# Fitting a nanobody to a DUF2007 domain

How can a binder cover greasy side chains while accommodating the charged ones beside them? That is the problem posed by the DUF2007 domain-containing protein from Carboxylicivirga, where a largely helical site mixes methionines and aromatic rings with acidic residues. All structures and binding outcomes here are computed predictions, not measurements.

Target sequence: MTDDNTKLVSVFNGSPMEVEMVCQILNDNGIEASMSNQLIGTIAPHHAIAGADVFVKESDKDKALEWVKEFNNSAKA

Starting nanobody: QVQLQESGGGLVQPGGSLRLSCAASGFTFSKLAMYWVRQAPEKGLEWVSTIFPKGSPTYYKDSVKGRFTVSRDNAKNTLYLQMNSLKPEDAAQYYCAKDASEDDYNYEGLEYGTYRGQGTQVTVSS

Predicted starting complex, target first:
Amino acid sequence: MTDDNTKLVSVFNGSPMEVEMVCQILNDNGIEASMSNQLIGTIAPHHAIAGADVFVKESDKDKALEWVKEFNNSAKA
Amino acid sequence: QVQLQESGGGLVQPGGSLRLSCAASGFTFSKLAMYWVRQAPEKGLEWVSTIFPKGSPTYYKDSVKGRFTVSRDNAKNTLYLQMNSLKPEDAAQYYCAKDASEDDYNYEGLEYGTYRGQGTQVTVSS
Repeated sequence: MTDDNTKLVSVFNGSPMEVEMVCQILNDNGIEASMSNQLIGTIAPHHAIAGADVFVKESDKDKALEWVKEFNNSAKA
Repeated sequence: QVQLQESGGGLVQPGGSLRLSCAASGFTFSKLAMYWVRQAPEKGLEWVSTIFPKGSPTYYKDSVKGRFTVSRDNAKNTLYLQMNSLKPEDAAQYYCAKDASEDDYNYEGLEYGTYRGQGTQVTVSS
């Protein structure tokens, strides 16, 4: 028996702009990604510093992490 | 003090072109990734493009790929967005933005780890 409820997992945490960009990169490569809007609902500045998350389906996690790793390596060049 | 000043917006017909500029000062421009974002009425802030410190890699929101080109001139501390084949859907206030870095020796303008300028309006009308 399988629980077919699709679980979303976080693959990236960053600033709102980094998260939006990472979402676009993943979607460009056929990985459906969404961002948390928890940052929008946060009033305290220290929660804003924690940033936002990019979520993907658990079945896409490994592919998504490859792109995130590639992005991190390129951003540090 | 960190300053970002956008310019180059205006009224353009569908299919037309505009070139936006962003003059940067108060930080080491050549060390930072820079972003273009936009906001249309009744919509949230939308990421448009990213350019990394050396001018590459570049990234674009899917709906603008092939039409928009981000570039930078590190000698002039200026970020650009060339917008071709403009559509009514592209009408928005456009902002340049950056993440904060340790090279910023003050914290003025630090909100959620990012800065953005006042923006420049792009209007596309038939």

Numbering is sequential along each chain, not by an antibody scheme. Each mutant is built on and compared with the baseline, the best design so far.

## F to N at position 52

What does a small amide do in place of this CDR2 ring? The mutant is predicted to bind more weakly. Binder F52 rests against target M21, F71 and A75, while the mutant has no reliable pose. Lost nonpolar packing is a plausible cause.

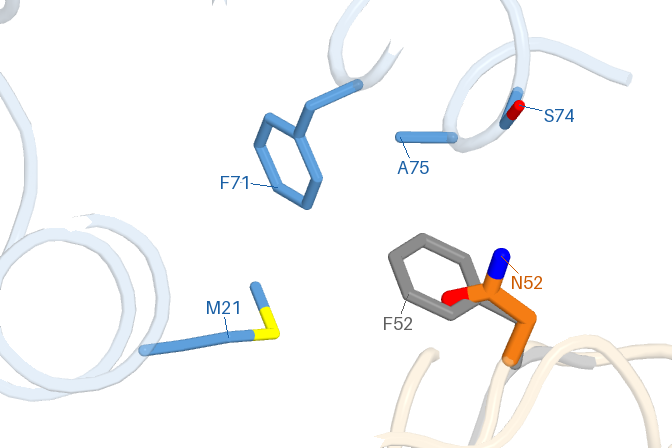
F to N at position 52, with the old side chain gray, the new one orange, and target M21, F71, S74 and A75 blue. Each close-up shows one of several predicted models, with close polar atoms joined by dashes; the discussion ignores those that don't recur across predictions.

## D to R at position 99

What follows from reversing this CDR3 charge? The mutant comes out far ahead in the prediction and becomes the baseline. Binder D99 hydrogen-bonds to target S15 but sits near the target's negative E18. In a shifted pose, R99 forms a salt bridge with E18, lies against target F12 and hydrogen-bonds to target N72. Longer reach and relief of repulsion probably both help.

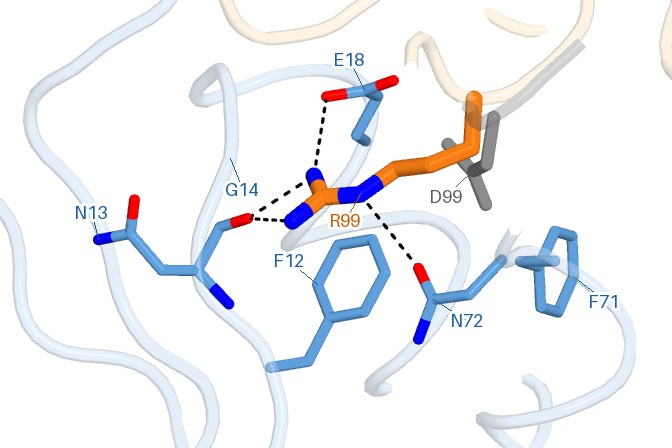
D to R at position 99, near target F12, E18 and N72.

## F to I at position 52

How does a branched hydrocarbon compare with the CDR2 ring? Predicted binding is weaker. Binder F52 now meets target E70 and F71, but I52 keeps only E70. The pose moves, separating binder Y35 from target F71 and breaking R99's hydrogen bond. Nonpolar character alone seems insufficient.

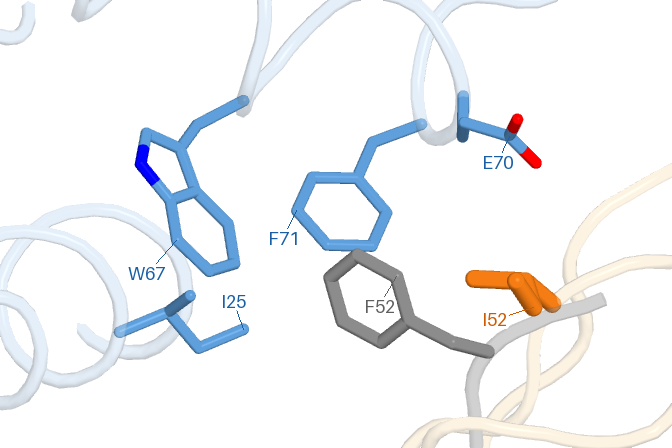
F to I at position 52, near target E70 and F71.

## P to A at position 53, S to T at 101, G to L at 113

How do these CDR2 and CDR3 edits fare together? They come out behind in the prediction. Binder L113 gains packing against target M17, A53 grazes target K76, and position 101 stays unengaged. As the pose shifts, binder R99 gains hydrogen bonds to the target backbone but loses its salt bridge. That trade may be costly, though no edit is isolated.

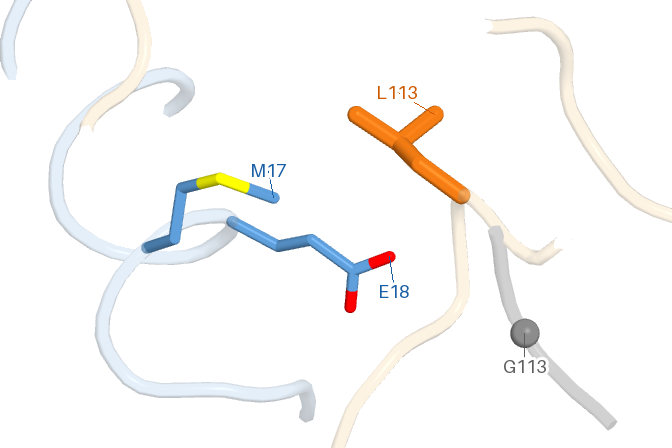
G to L at position 113, near target M17 and E18.

## T to I at position 114

What does a greasier side chain do late in CDR3? This mutant is predicted to bind more weakly. Binder T114 skims target S15, M17 and E18, whereas I114 settles against M17 in an altered pose. These contacts do not explain the decline.

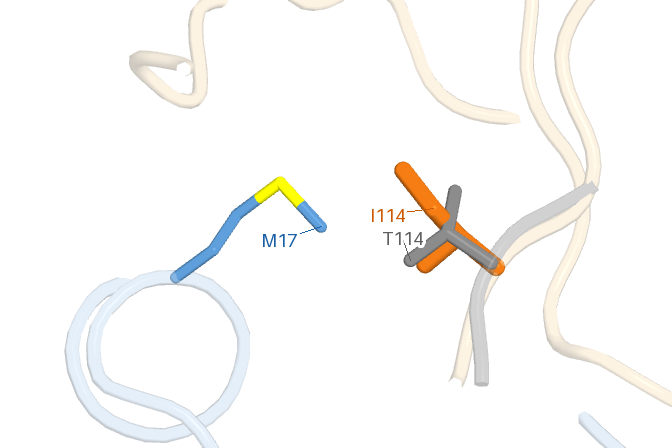
T to I at position 114, near target M17.

## Y to D at position 112

What if an acid replaces this CDR3 ring? The prediction puts the mutant behind. Binder Y112 leans on target I49, while D112 meets target S15 instead. Giving up a hydrophobic contact may account for the loss.

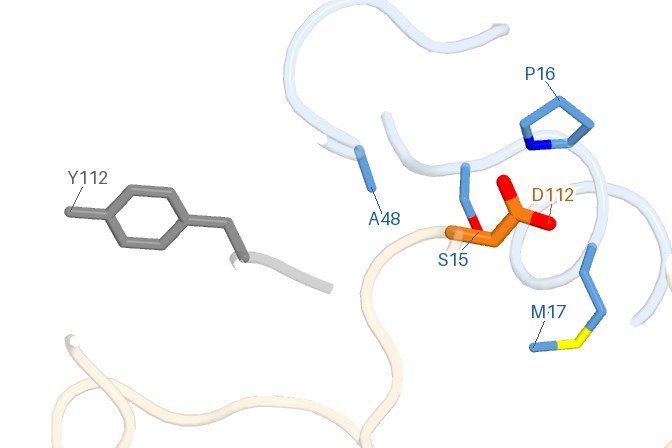
Y to D at position 112, near target S15, P16 and M17.

## L to Y at position 32, E to D at 111

How does a CDR1 ring combine with a shorter CDR3 acid? Predicted binding is far weaker. Binder L32 only brushes target S74, and E111 has no stable partner. The mutant cannot be placed with confidence, and those sparse contacts do not say why.

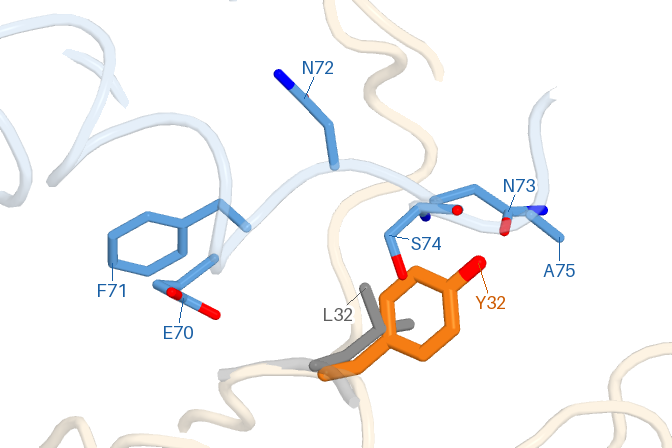
L to Y at position 32, near target S74 and A75.

## L to I at position 32, Y to M at 59

What happens with isoleucine in CDR1 and methionine in CDR2? The pair comes out far behind in the prediction, with no dependable pose. Binder L32 makes little contact, but Y59 covers target I25 and hydrogen-bonds to target N29. Methionine lacks both ring and hydroxyl, a possible cause, although either edit could contribute.

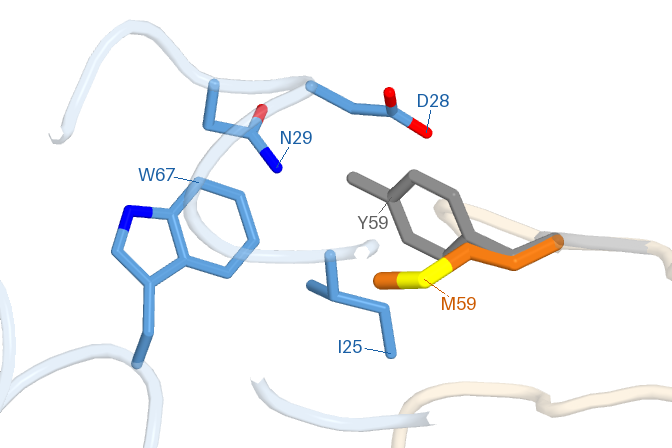
Y to M at position 59, near target I25, D28 and N29.

## L to Y at position 32

How does the CDR1 tyrosine fare alone? It is predicted to bind more weakly. The pose shifts, yet both side chains merely graze target S74, leaving the cause unclear. The drop is smaller than with D111 alongside, suggesting that the shorter acid adds to that pair's loss.

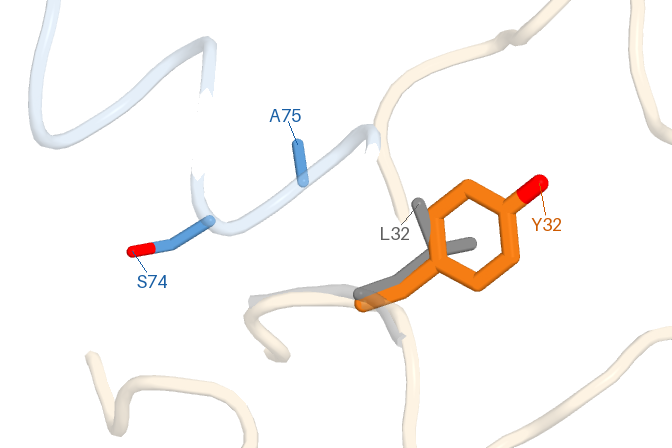
L to Y at position 32, beside target S74 and A75.

## R to Q at position 99

What does a neutral amide do at this CDR3 position? The mutant falls behind in the prediction. Binder R99's links to target F12, E18 and N72 vanish, and Q99 just reaches target A75 in a shifted pose. Arginine apparently offers more than the absence of a negative charge.

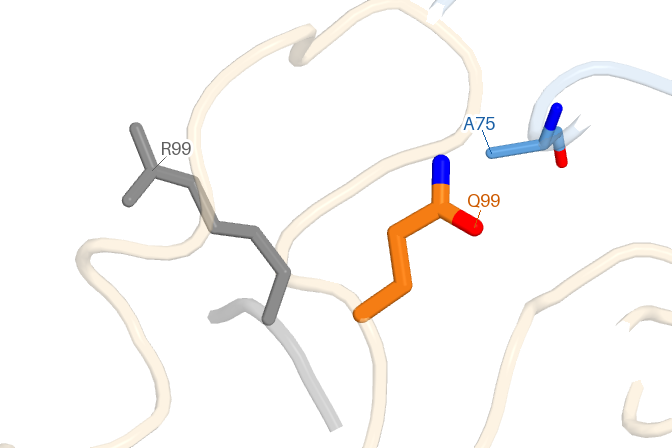
R to Q at position 99, near target A75.

## L to N at position 32, A to L at 33, R to Y at 99

What comes of pairing two CDR1 edits with a CDR3 tyrosine? The mutant is predicted to bind far more tightly, and all three edits enter the baseline.

In the new pose, binder L33 nestles against target F71, S74 and A75, where alanine has no lasting contact, and its backbone hydrogen-bonds to that of S74. Binder Y99 trades arginine's salt bridge for packing against target E18, F71 and A75, while N32 stays peripheral. Better coverage of the target's last helix may explain the gain, but the credit belongs to the set.

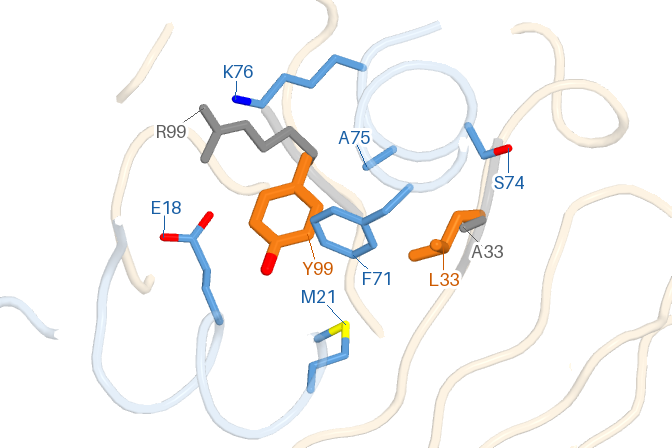
R to Y at position 99 and A to L at 33, near target E18, F71, S74 and A75.

## F to Q at position 52, Y to V at 99, E to Q at 111

How do two amides and a valine fare in CDR2 and CDR3? They land far behind in the prediction, without a trustworthy pose. In the baseline, binder F52 and Y99 both contact target F71, and binder E111 hydrogen-bonds to target S15. Removing both rings plausibly strips away central packing, though the edits' shares are unknown.

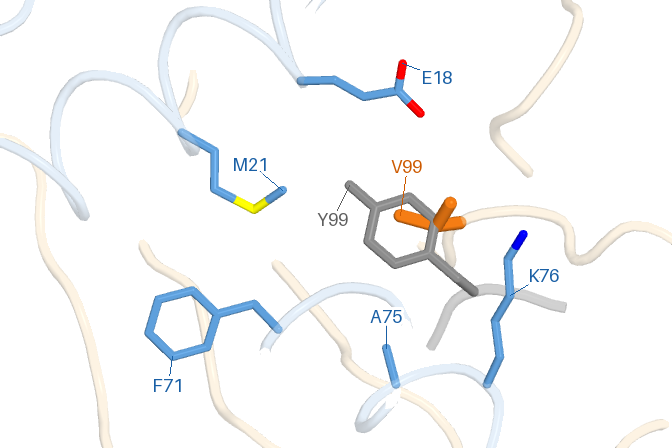
Y to V at position 99, near target E18, F71 and A75.

## S to Y at position 101, E to W at 102

What do two more rings do in CDR3? Binding is predicted to be far weaker. Binder S101 and E102 both skim target K76, whereas Y101 finds no steady partner and W102 only grazes target G14. Binder F52 also loses target I25 and E70, so the bulk may disturb packing elsewhere.

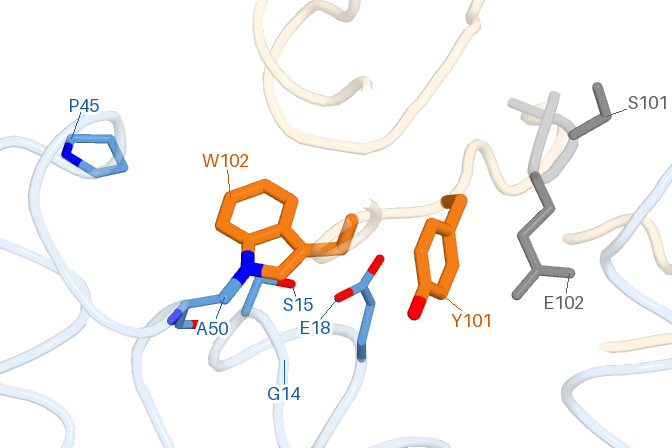
S to Y at position 101 and E to W at 102, near target G14, S15 and E18.

## Y to R at position 99, E to D at 102

What if arginine returns to CDR3 alongside a shorter acid? The mutant comes out behind in the prediction. Binder R99 keeps tyrosine's partners and regains its salt bridge to target E18 and hydrogen bond to target N72. Binder D102 loses only a glancing contact with target K76. The contacts do not explain this result.

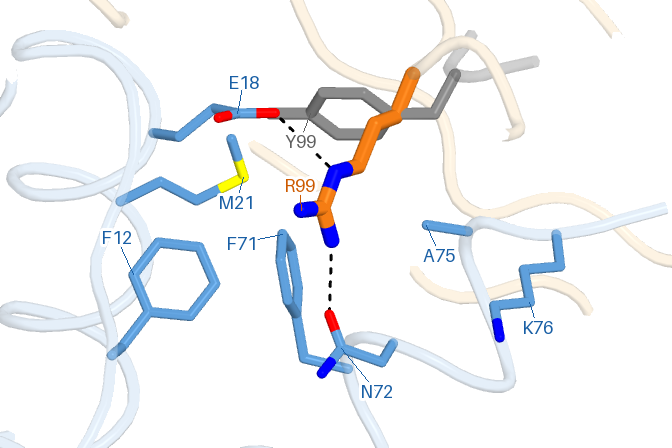
Y to R at position 99, near target E18, F71 and N72.

## E to D at position 111

What does shortening this CDR3 acid do alone? The prediction is essentially level, and the baseline keeps E111. Its hydrogen bond to target S15 and packing against target M17 disappear with D111, so they seem dispensable in this background.

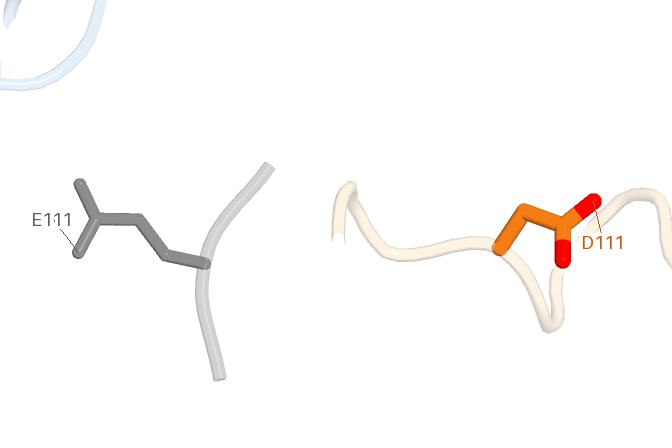
E to D at position 111, with no target residue close enough to draw.

## N to Y at position 32, T to L at 50

How do larger side chains in CDR1 and CDR2 fare? The mutant is predicted to bind more tightly, and both edits carry forward. Binder Y32 rests on target A77, which N32 only brushes. Binder L50 meets target M21 as threonine does, but its nonpolar surface may suit methionine better. Neither edit can be credited alone.

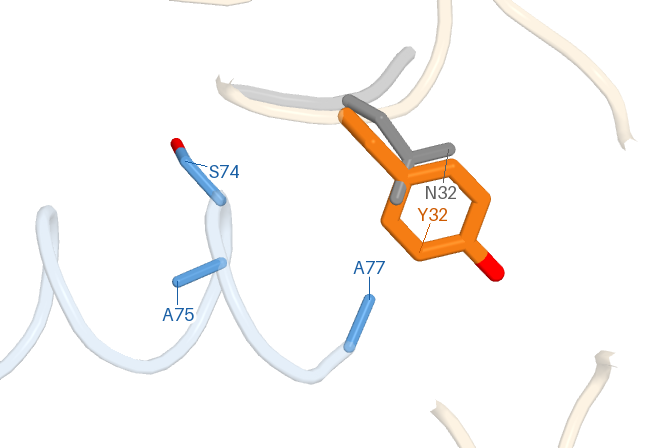
N to Y at position 32, near target S74, A75 and A77.

## G to Y at position 109, Y to F at 112

What if CDR3 gains a ring at one position and loses a hydroxyl at another? Predicted binding is about the same, and the baseline stands. Neither position steadily engages the target before or after, which probably explains the tolerance.

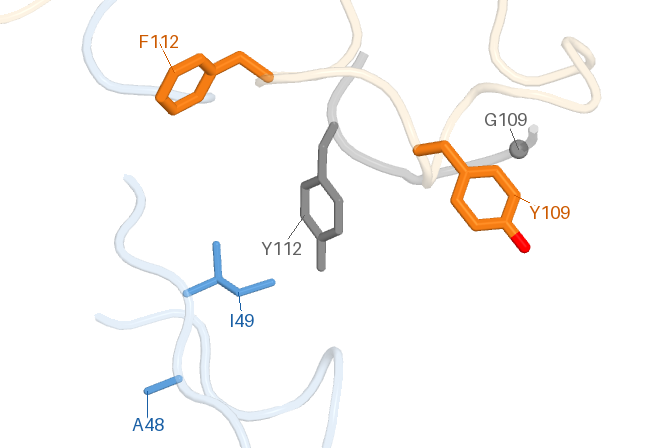
G to Y at position 109 and Y to F at 112, near target A48 and I49.

## Y to W at position 99

How does a larger ring fare at this CDR3 position? It comes out far behind in the prediction. Binder W99 keeps target E18 and M21 but exchanges A75 and K76 for V22 and F71. The pose shifts, binder L33 loses its backbone hydrogen bond, and binder F52 leaves target I25 and E70. The indole seems to fit at its neighbours' expense.

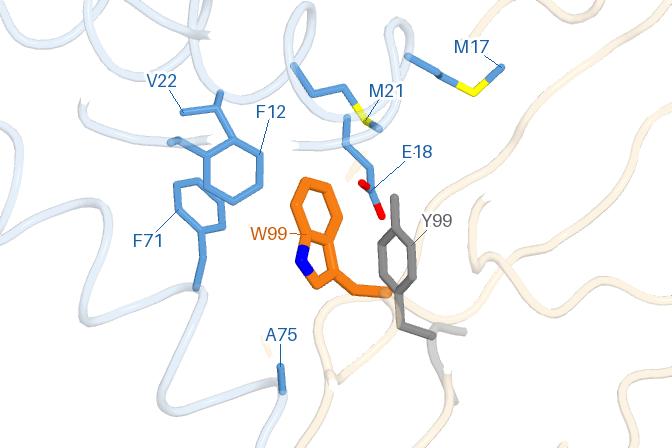
Y to W at position 99, near target E18, M21, V22 and F71.

## Y to R at position 99

How does arginine compare with tyrosine when nothing else changes? The mutant is predicted to bind more weakly. Binder R99 forms a salt bridge with target E18, but gives up tyrosine's packing against target M21 and A75 and approaches the target's positive K76. Those costs appear to outweigh the charge pairing.

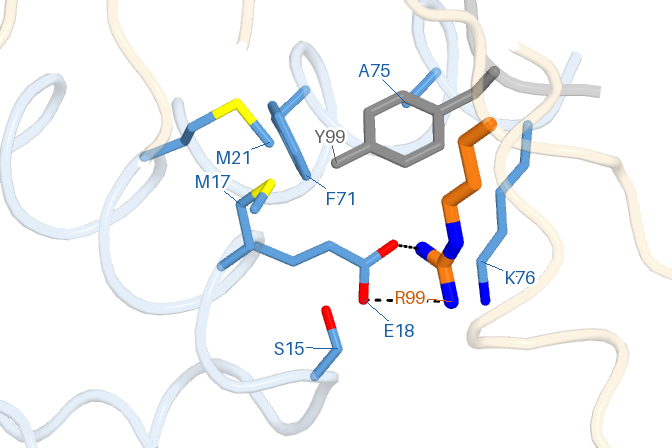
Y to R at position 99, near target E18, M21, A75 and K76.

## What this target wants from a binder

The best design overall carries Y32, L33, L50 and Y99, and is predicted to bind far more tightly than the start.

Final nanobody: QVQLQESGGGLVQPGGSLRLSCAASGFTFSKYLMYWVRQAPEKGLEWVSLIFPKGSPTYYKDSVKGRFTVSRDNAKNTLYLQMNSLKPEDAAQYYCAKYASEDDYNYEGLEYGTYRGQGTQVTVSS

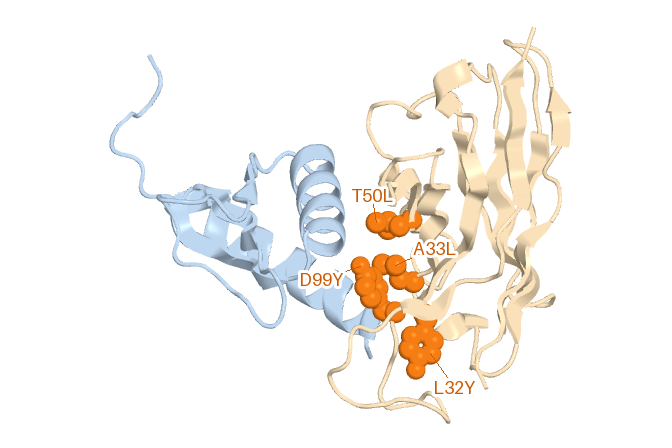
The final complex, with the target pale blue, the binder pale orange, and side chains that differ from the start as orange spheres.

The predictions favor broad nonpolar coverage of the target's helices. In the confidently modelled final interface, binder V37, L45 and W47 surround target M17, while binder Y35, W47, L50 and Y99 cover target M21. Polar contacts complete the surface: binder K61 and K65 form salt bridges with target E20 and D28, and binder D62 and Y59 hydrogen-bond to target Q24 and N29. No mutant tests the framework contacts.

The clearest preferences, supported by single edits, are phenylalanine at binder position 52, against target I25, E70, F71 and S74, and tyrosine at position 99, between target E18 and K76. Combined edits suggest leucines at binder positions 33 and 50 and a hydroxyl-bearing ring at 59. Tyrosine at 32 is less certain, since it falls behind alone in an earlier baseline.

The predictions disfavor an acid, an amide or an oversized ring at position 99, removal of the ring at 52, and paired bulky rings at 101 and 102. A new contact or salt bridge is no guarantee of gain here, especially when it displaces packing that is already in place.